# Reading an antibody interface on a HicA family toxin

Target, a type II toxin-antitoxin system HicA family toxin from the Parcubacteria group: MPEEDKIQRKELWRSLNNVRQGDWEKAGKRLGLDVFRYYGKGDHYVIRDPAYPDPSDYRGLITTVDKALNKISNQKIFKQILNCGIPEDNIWRALKMLK

Starting antibody Fv: VH: DVQLQESGPSLVKPSQTLSLTCSVTGDVFFIFIMSWIRKFPGNRLEYMGYVRFKGRTFYNPSLKSRISITRDTSKNQYYLDLNSVTTEDTATYYCANPHEGYWGQGTLVTVSA VL: DIVLTQSPATLSVTPGNSVSLSCRASQSVKELLHWYQQKSHESPRLLIKYASERLSGIPSRFSGSGSGTDFTLSINSVETEDFGMYFCQQSNSLPYTFGGGTKLEIK

This is the structural model for those sequences.
């Protein structure tokens, strides 16, 4: 990866404080993942592996996306999606943060 | 939008291997999972299996060890191989991303001596 | 395998009238039941996910209900474009299975 690209990725990582719950919902769908919304106390979305379509199947859980997000929580969500093996730049593009 | 298109022979002889290609074109962002589904004469649908982007597969036990589903990420292509076909394998074959509701147009494969 | 039984096999209706299509599962599939439409020479089109969640772009005259083993697809005020085959599909257990279909035809 060229040095300029490494600097850009660091800057994107620092700007994750701007990502909201709806951005993750759209990103999950763009990545072909299952996205479920749960209403009630602390409304949230669950992003799941479509190979496990049963929402109660623990093997399909990738991450939860709470309504109140900050940089640290967004970085955690990003890492959890990355950990299922999706290429990093596809996640940035799904967030509309990279061309 | 995303377009899926099946291609391959329309006629296969018994005992041969049926090989189909699913080509993905259009505004494709990322495909996490691709499935193969077939429709028999008489409108019976059968889920054949899937391949995930990391290569892990599921195969319907009804197809035992006859089925193989693979992919080539550099070409945005997915493949179905079905070995040792009989006339009972005559069907319209679809590739599909059922999570997103995308289906190919389907290709009829006839197995006949 | 989970067997899905659709009834009736054929449903004749005059446009403007409402219909209900039944899908019964041989064991509980919770809410993991989905509905497809397939017209002649076309690919299946996903209408309803998870028993009742209508996909974007699907007309509001389509609705789904049920859980467990008994499911219904309802079409209020059938339009001529609605004629064709309808299939239910379960995703509770692999392999996923489909119902035998209901043909919706003009009376």
């Amino acid at each position: 990866m060229p040095e300029e690209d490494k600097i850009q990725r660091k800057e994107l990582w620092r700007s994750l404080n701007n990502v909201r719950q709806g951005d993750w919902e759209k990103a999950g769908k763009r990545l072909g993942l299952d996205v479920f919304r749960y209403y009630g106390k602390g409304d949230h979305y669950v992003i799941r592996d479509p190979a496990y379509p049963d929402p109660s199947d623990y093997r399909g859980l990738i991450t939860t996306v709470d309504k109140a997000l900050n940089k640290i929580s967004n970085q955690k969500i990003f890492k959890q999606i990355l950990n299922c093996g999706i290429p990093e730049d596809n996640i940035w593009r799904a967030l509309k943060m990279l061309k | 939008d995303v377009q899926l298109q099946e291609s391959g022979p329309s006629l296969v002889k018994p005992s041969q291997t049926l090989s189909l290609t699913c080509s993905v074109t259009g505004d494709v962002f990322f495909i996490f999972i691709m499935s193969w589904i077939r429709k028999f004469p008489g409108n019976r649908l059968e889920y054949m299996g899937y391949v995930r982007f990391k290569g892990r597969t599921f195969y319907n036990p009804s197809l035992k060890s006859r089925i193989s589903i693979t992919r080539d990420t550099s070409k945005n292509q997915y493949y179905l191989d079905l070995n040792s076909v009989t006339t009972e394998d005559t069907a319209t074959y679809y590739c599909a991303n059922p999570h997103e509701g995308y289906w190919g147009q389907g290709t009829l494969v006839t197995v006949s001596a | 395998d989970i067997v899905l039984t659709q009834s009736p096999a054929t449903l004749s209706v005059t446009p403007g009238n409402s219909v209900s299509l039944s899908c019964r599962a041989s064991q509980s599939v919770k809410e993991l039941l989905h509905w497809y439409q397939q017209k002649s020479h076309e690919s299946p089109r996903l209408l309803i996910k998870y028993a009742s969640e209508r996909l974007s772009g699907i007309p509001s005259r389509f609705s789904g209900s049920g859980s467990g083993t008994d499911f219904t697809l309802s079409i209020n005020s059938v339009e001529t474009e609605d004629f064709g085959m309808y299939f239910c599909q379960q995703s509770n257990s692999l392999p996923y299975t489909f119902g035998g279909g209901t043909k919706l035809e003009i009376k």

The site includes helix residues R30, L31, N90 and R93, strand residues D34, F36 and D49, and loops at G32–L33, P50–P55 and G85–P87. Target residues carry no prefix, while H: and L: mark the antibody's heavy and light chains, each numbered sequentially.

All structures and binding outcomes here are computed, and none is measured. Each design mutates the incumbent, the best design so far, and is compared with it.

## Design 1: H:F30->S

H:F30, in CDR-H1, packs against L31, I86, P87 and N90. The serine variant is predicted to bind about as well as the incumbent and is not kept. Serine only grazes R30, L31 and G32, but H:F32 gains contact with C84, which may offset the lost ring.

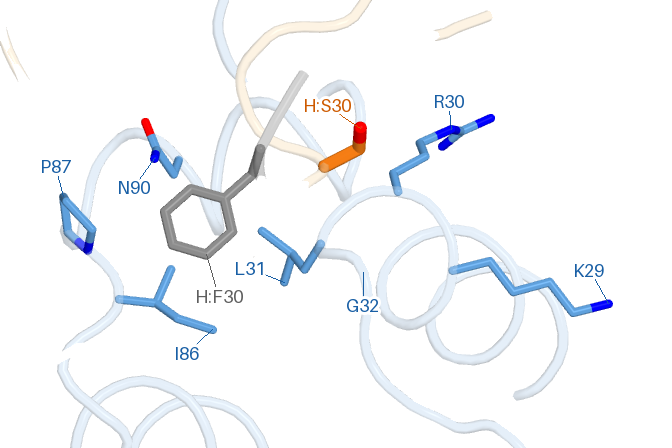
H:F30->S near L31, I86, P87 and N90, with the old side chain gray, the new one orange and target residues blue. The close-ups each come from a single predicted structure, whose polar contacts are dashed; some don't hold up in repeat predictions, and the text doesn't count them.

## Design 2: H:I33->W + H:Y50->V + L:S91->D

H:I33 lies against P50 and A51, H:Y50 against A51, and L:S91 against P53. The computed call is strongly unfavorable. No reliable pose emerges. Added bulk, a lost ring or a charge beside proline could each disturb the fit around this loop.

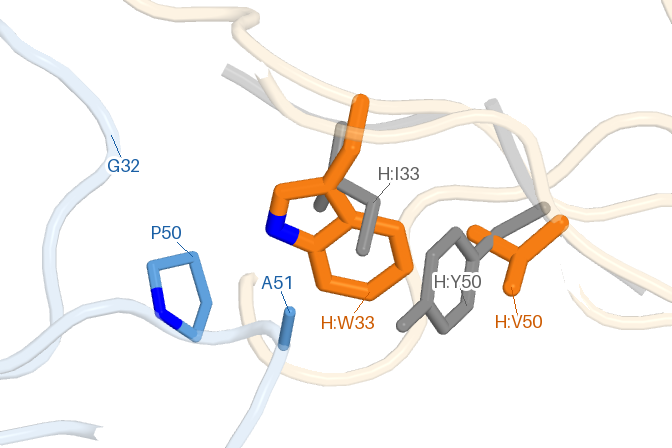
H:I33->W + H:Y50->V near P50 and A51, with the variant laid onto the earlier pose.

## Design 3: H:K54->N

H:K54, in CDR-H2, touches G85. For predicted binding, the mutation is neutral, and lysine stays. Asparagine makes no lasting target contact, suggesting that this position contributes little.

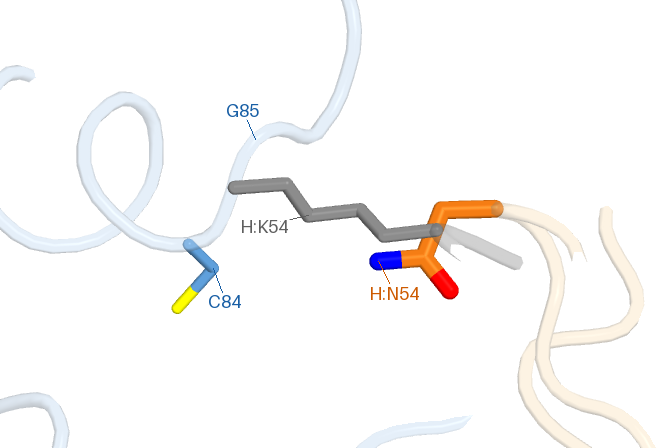
H:K54->N beside C84 and G85.

## Design 4: H:F32->Y

H:F32, in CDR-H1, sits among G32, L33, D49, P50 and I86. Applied to the incumbent, the mutation is predicted to favor binding, and it is carried forward. Tyrosine keeps most of the packing and hydrogen-bonds to D49. The likely advantage is a ring that suits the nonpolar residues, tipped with a hydroxyl that suits the carboxylate.

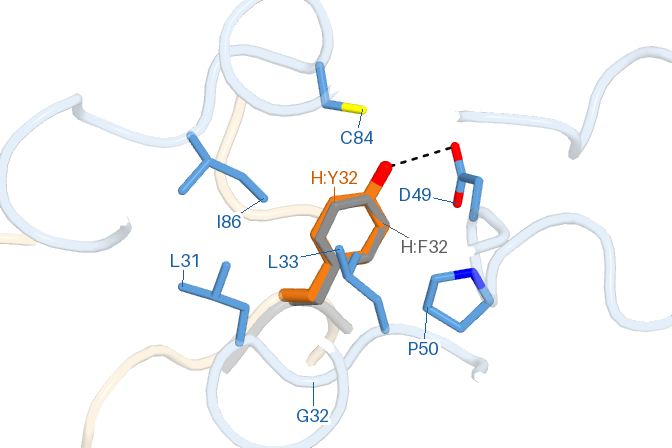
H:F32->Y among L33, D49, P50 and I86.

## Design 5: H:Y32->D

H:Y32 packs on L33, P50 and I86 and hydrogen-bonds to D49. The aspartate variant is modelled as a far weaker binder. It gives up that packing and puts a negative charge near D49, probably turning an attraction into a repulsion.

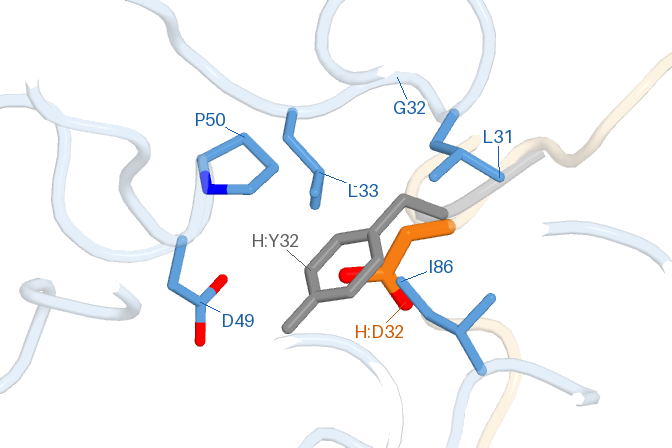
H:Y32->D near L33, D49 and I86.

## Design 6: H:F30->I + H:Y32->R + H:F53->L

H:F30 covers the patch around L31 and P87, H:Y32 bonds to D49, and H:F53 rests on G85 and I86. The predicted effect on binding is highly unfavorable. The complex cannot be placed with confidence. Arginine might complement D49 yet suit its nonpolar neighbors poorly, though no single mutation can be blamed.

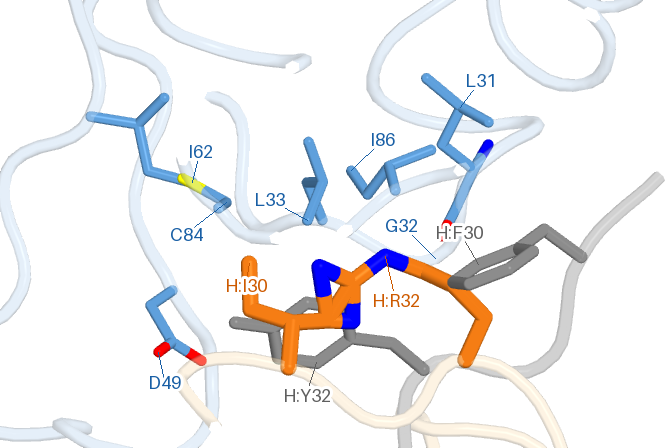
H:Y32->R + H:F30->I near L31, L33, D49 and I86.

## Design 7: H:F53->L + L:S91->A + L:N92->L

H:F53 contacts G85 and I86. In CDR-L3, L:S91 touches P53 and L:N92 skims D54. As far as predicted binding goes, the trio is beneficial and becomes the incumbent.

H:L53 keeps both contacts, L:A91 only brushes P53, and L:L92 packs against D54. Closer packing on that loop may help, but the credit belongs to the group. H:F53->L, shared with design 6, is evidently tolerable in this company.

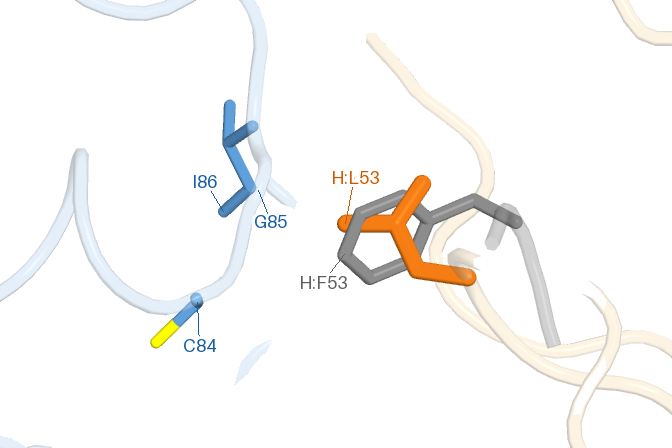
H:F53->L beside G85 and I86.

## Design 8: L:L32->K

L:L32, in CDR-L1, packs on P53 and P55. The mutation is computed to be binding-neutral and is not adopted here. Lysine lies against F36 and P55, while H:H99 loses its hydrogen bond to D34. The long aliphatic stem of lysine can plausibly stand in for leucine.

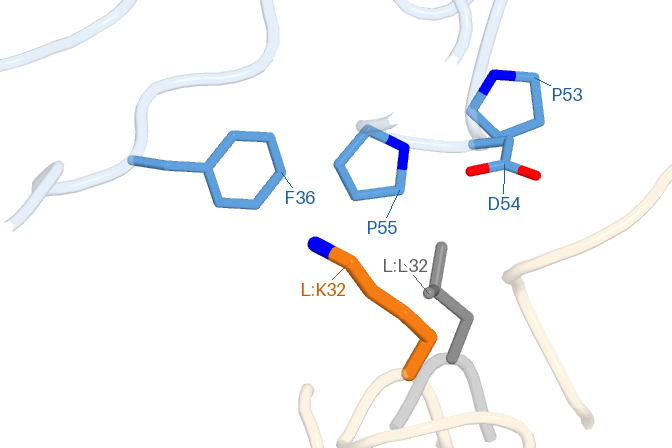
L:L32->K near F36, P53 and P55.

## Design 9: H:Y32->M

H:Y32 combines nonpolar packing with its bond to D49. With methionine, the design is expected to be a much weaker binder. Contacts with L33, P50 and I86 survive, but D49 loses this partner, and H:E100 approaches the like-charged D34. Hydrophobicity alone seems insufficient. Since phenylalanine also lacks the hydroxyl, ring shape may matter alongside the hydrogen bond.

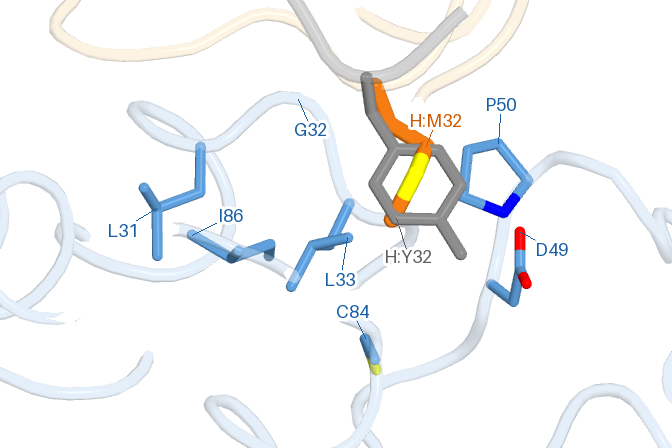
H:Y32->M among L33, D49, P50 and I86.

## Design 10: L:K30->N + L:Y50->P + L:Y96->W

L:K30 forms a salt bridge with D54 and a hydrogen bond with S56. L:Y50 packs on F36, and L:Y96 on P53. The computed verdict is strongly unfavorable.

Tryptophan still meets P53, but asparagine and proline lose hold of the target. H:F30 also leaves L31, and H:E100 nears K29 and D34. The lost light-chain contacts are a plausible cause, as is proline distorting CDR-L2.

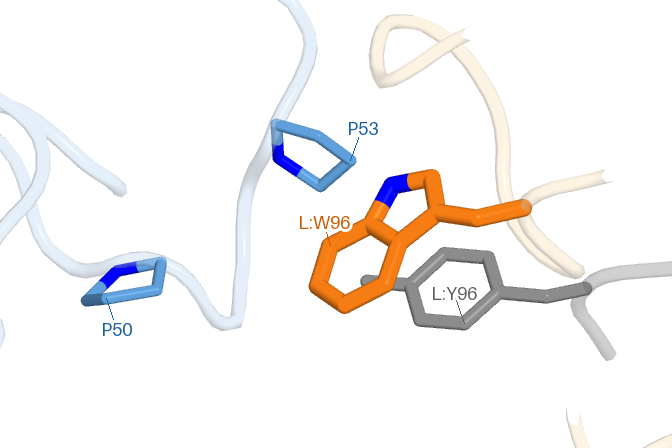
L:Y96->W beside P50 and P53.

## Design 11: H:F29->W + L:Y50->N

H:F29 lies on R30, R93 and K96, with its backbone hydrogen-bonded to N90, and L:Y50 contacts F36. For predicted binding the pair is neutral, so the incumbent stays.

Tryptophan finds no stable contact, and asparagine scarcely reaches F36. H:F30 loses L31, H:H99 loses its D34 bond, and H:E100 again nears K29 and D34. A new backbone hydrogen bond between H:Y32 and L31 may compensate, but the contacts do not fully explain the tie.

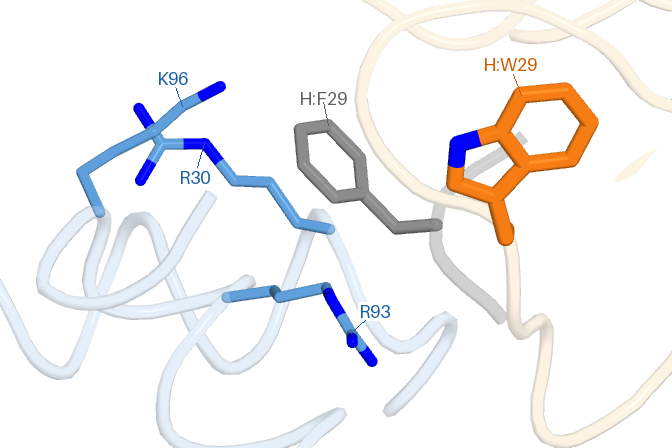
H:F29->W near R30, R93 and K96.

## Design 12: H:H99->I + L:K30->H

H:H99, in CDR-H3, hydrogen-bonds to D34 and to the backbone of G32 and L33. L:K30 pairs with D54 and S56. Together the mutations are predicted to disfavor binding heavily. No dependable pose results. Isoleucine's side chain cannot hydrogen-bond, and a mostly uncharged histidine is a poor substitute in a salt bridge, so either loss could matter.

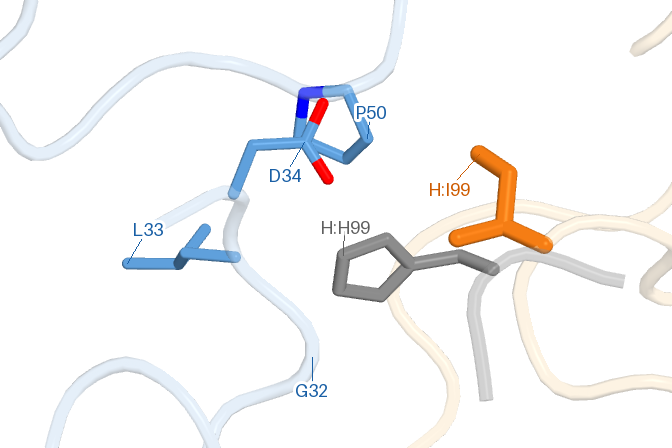
H:H99->I near G32, L33 and D34.

## Design 13: H:I33->L + L:L32->K

H:I33 now touches only A51, while L:L32 contacts P53 and P55. This variant is predicted to be a stronger binder, and both mutations are carried forward.

H:L33 reaches P50 as well as A51, and L:K32 rests on P55. H:Y50 gains a hydrogen bond to the A51 backbone, although H:R56 comes near the like-charged R59. Because L:L32->K alone is neutral, the gain probably comes from leucine's fit at H:33, by itself or together with the lysine.

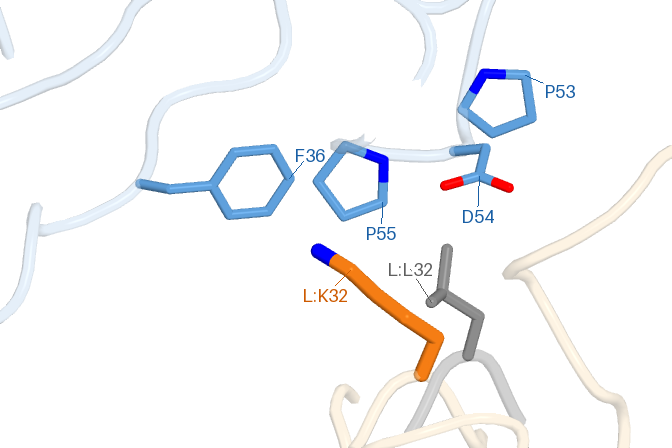
L:L32->K near F36, D54 and P55.

## Design 14: H:F29->Y + L:L94->M

H:F29 packs on R30, R93 and A94, and L:L94 on P53. The modelled effect on binding is very unfavorable.

Tyrosine keeps R30 and hydrogen-bonds to K96 and, through its backbone, to N90, but leaves R93 and A94. Methionine only skims P53. Elsewhere, the H:Y50 bond to A51 and the H:K54 contact with G85 disappear, as does the R59 charge encounter. The new bonds apparently fail to repay a looser fit, though design 11 cautions against blaming lost H:F29 packing alone.

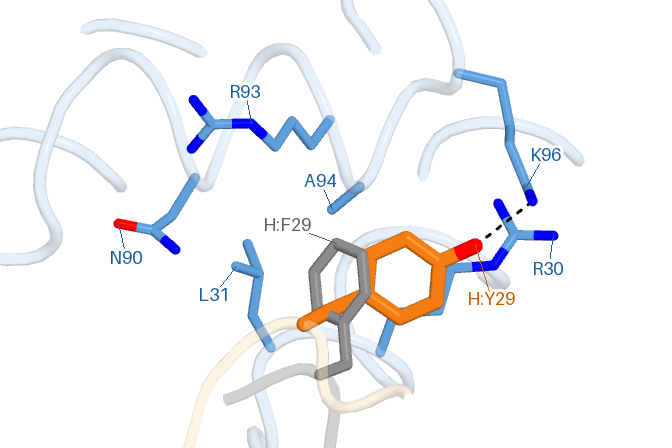
H:F29->Y near R30, N90, R93 and K96.

## Design 15: H:E100->N + L:S93->Q + L:L94->M

Neither H:E100 nor L:S93 holds a regular target contact, whereas L:L94 packs on P53. As far as computed binding goes, the combination is detrimental.

H:N100 touches K29 and bonds to the L33 backbone, while the new light-chain residues merely brush the proline loop. CDR-H1 rearranges its contacts, gaining a salt bridge from H:D27 to K96 but losing H:F29 packing on R30. As in design 14, L:L94->M accompanies loss of the H:Y50 bond to A51, which makes it a suspect without isolating it.

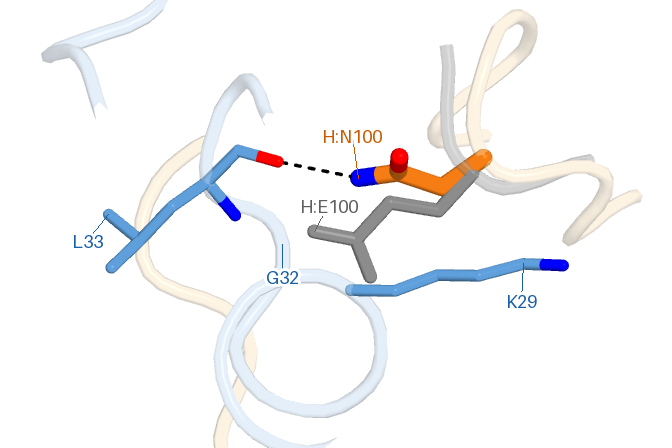
H:E100->N near K29, G32 and L33, with the old binder laid onto the new pose.

## Design 16: H:F30->S + H:H99->T

H:F30 still covers L31, I86, P87 and N90, while H:H99 now makes only marginal contact with D34. The pair is predicted to disfavor binding severely. The pose is too uncertain to read. Both side chains shrink, possibly removing support on either side of the L31–D34 segment.

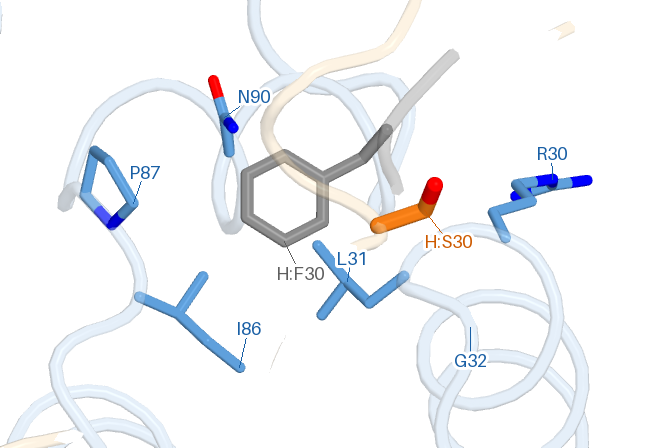
H:F30->S near L31, I86, P87 and N90.

## Design 17: H:F30->S

H:F30 has the same partners, L31, I86, P87 and N90. On this incumbent, the serine variant is predicted to be a weaker binder.

Serine again only grazes R30, L31 and G32. New contacts from H:F29 to N90, H:Y32 to C84 and H:K54 to the N83 backbone apparently fall short. The same mutation is neutral in design 1, so the ring's value seems to depend on its surroundings. Design 16 fares worse still, implying that H:H99 matters despite its light contact.

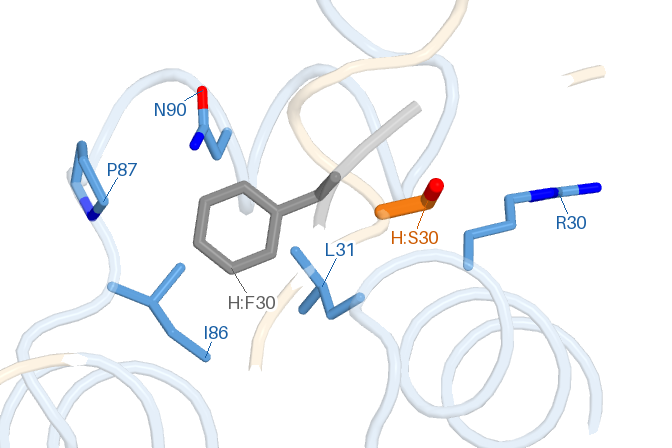
H:F30->S near R30, L31, I86, P87 and N90.

## The resulting design

The best overall is design 13: VH: DVQLQESGPSLVKPSQTLSLTCSVTGDVFFIYLMSWIRKFPGNRLEYMGYVRLKGRTFYNPSLKSRISITRDTSKNQYYLDLNSVTTEDTATYYCANPHEGYWGQGTLVTVSA VL: DIVLTQSPATLSVTPGNSVSLSCRASQSVKEKLHWYQQKSHESPRLLIKYASERLSGIPSRFSGSGSGTDFTLSINSVETEDFGMYFCQQALSLPYTFGGGTKLEIK

It carries H:F32->Y + H:I33->L + H:F53->L + L:L32->K + L:S91->A + L:N92->L. It is predicted to bind far better than the start, with a confidently modelled interface.

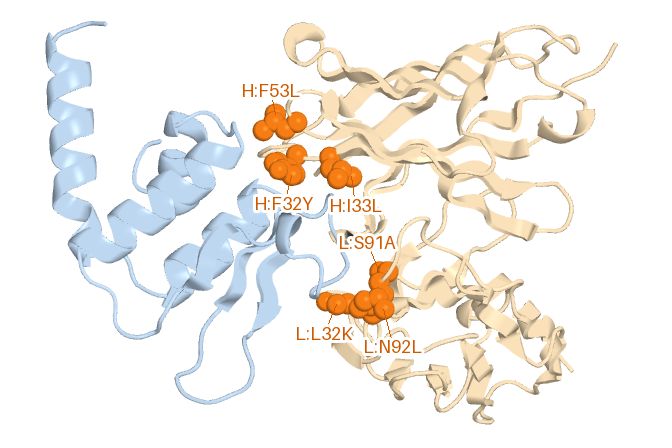
The final complex, with the target pale blue, the binder pale orange and side chains that differ from the start as orange spheres.

## What this target wants

The clearest predicted preference is tyrosine at H:32, with its ring against L33, P50 and I86 and its hydroxyl toward D49, which also forms a salt bridge with H:R52. In the improved background, the predictions favor phenylalanine at H:30 and histidine at H:99.

They also favor close packing along P50–P55: leucine at H:33, L:92 and L:94, and tyrosine at H:50 and L:96, although that evidence comes from combined mutations. H:F29 against the helices and H:L53 against G85 and I86 complete the nonpolar contacts. H:54 and L:32 appear more permissive.

The predictions argue against aspartate or methionine at H:32 and against shrinking H:30 and H:99 together. Replacing L:K30 or introducing L:M94 also deserves caution, since each occurs only in combinations predicted to bind less well.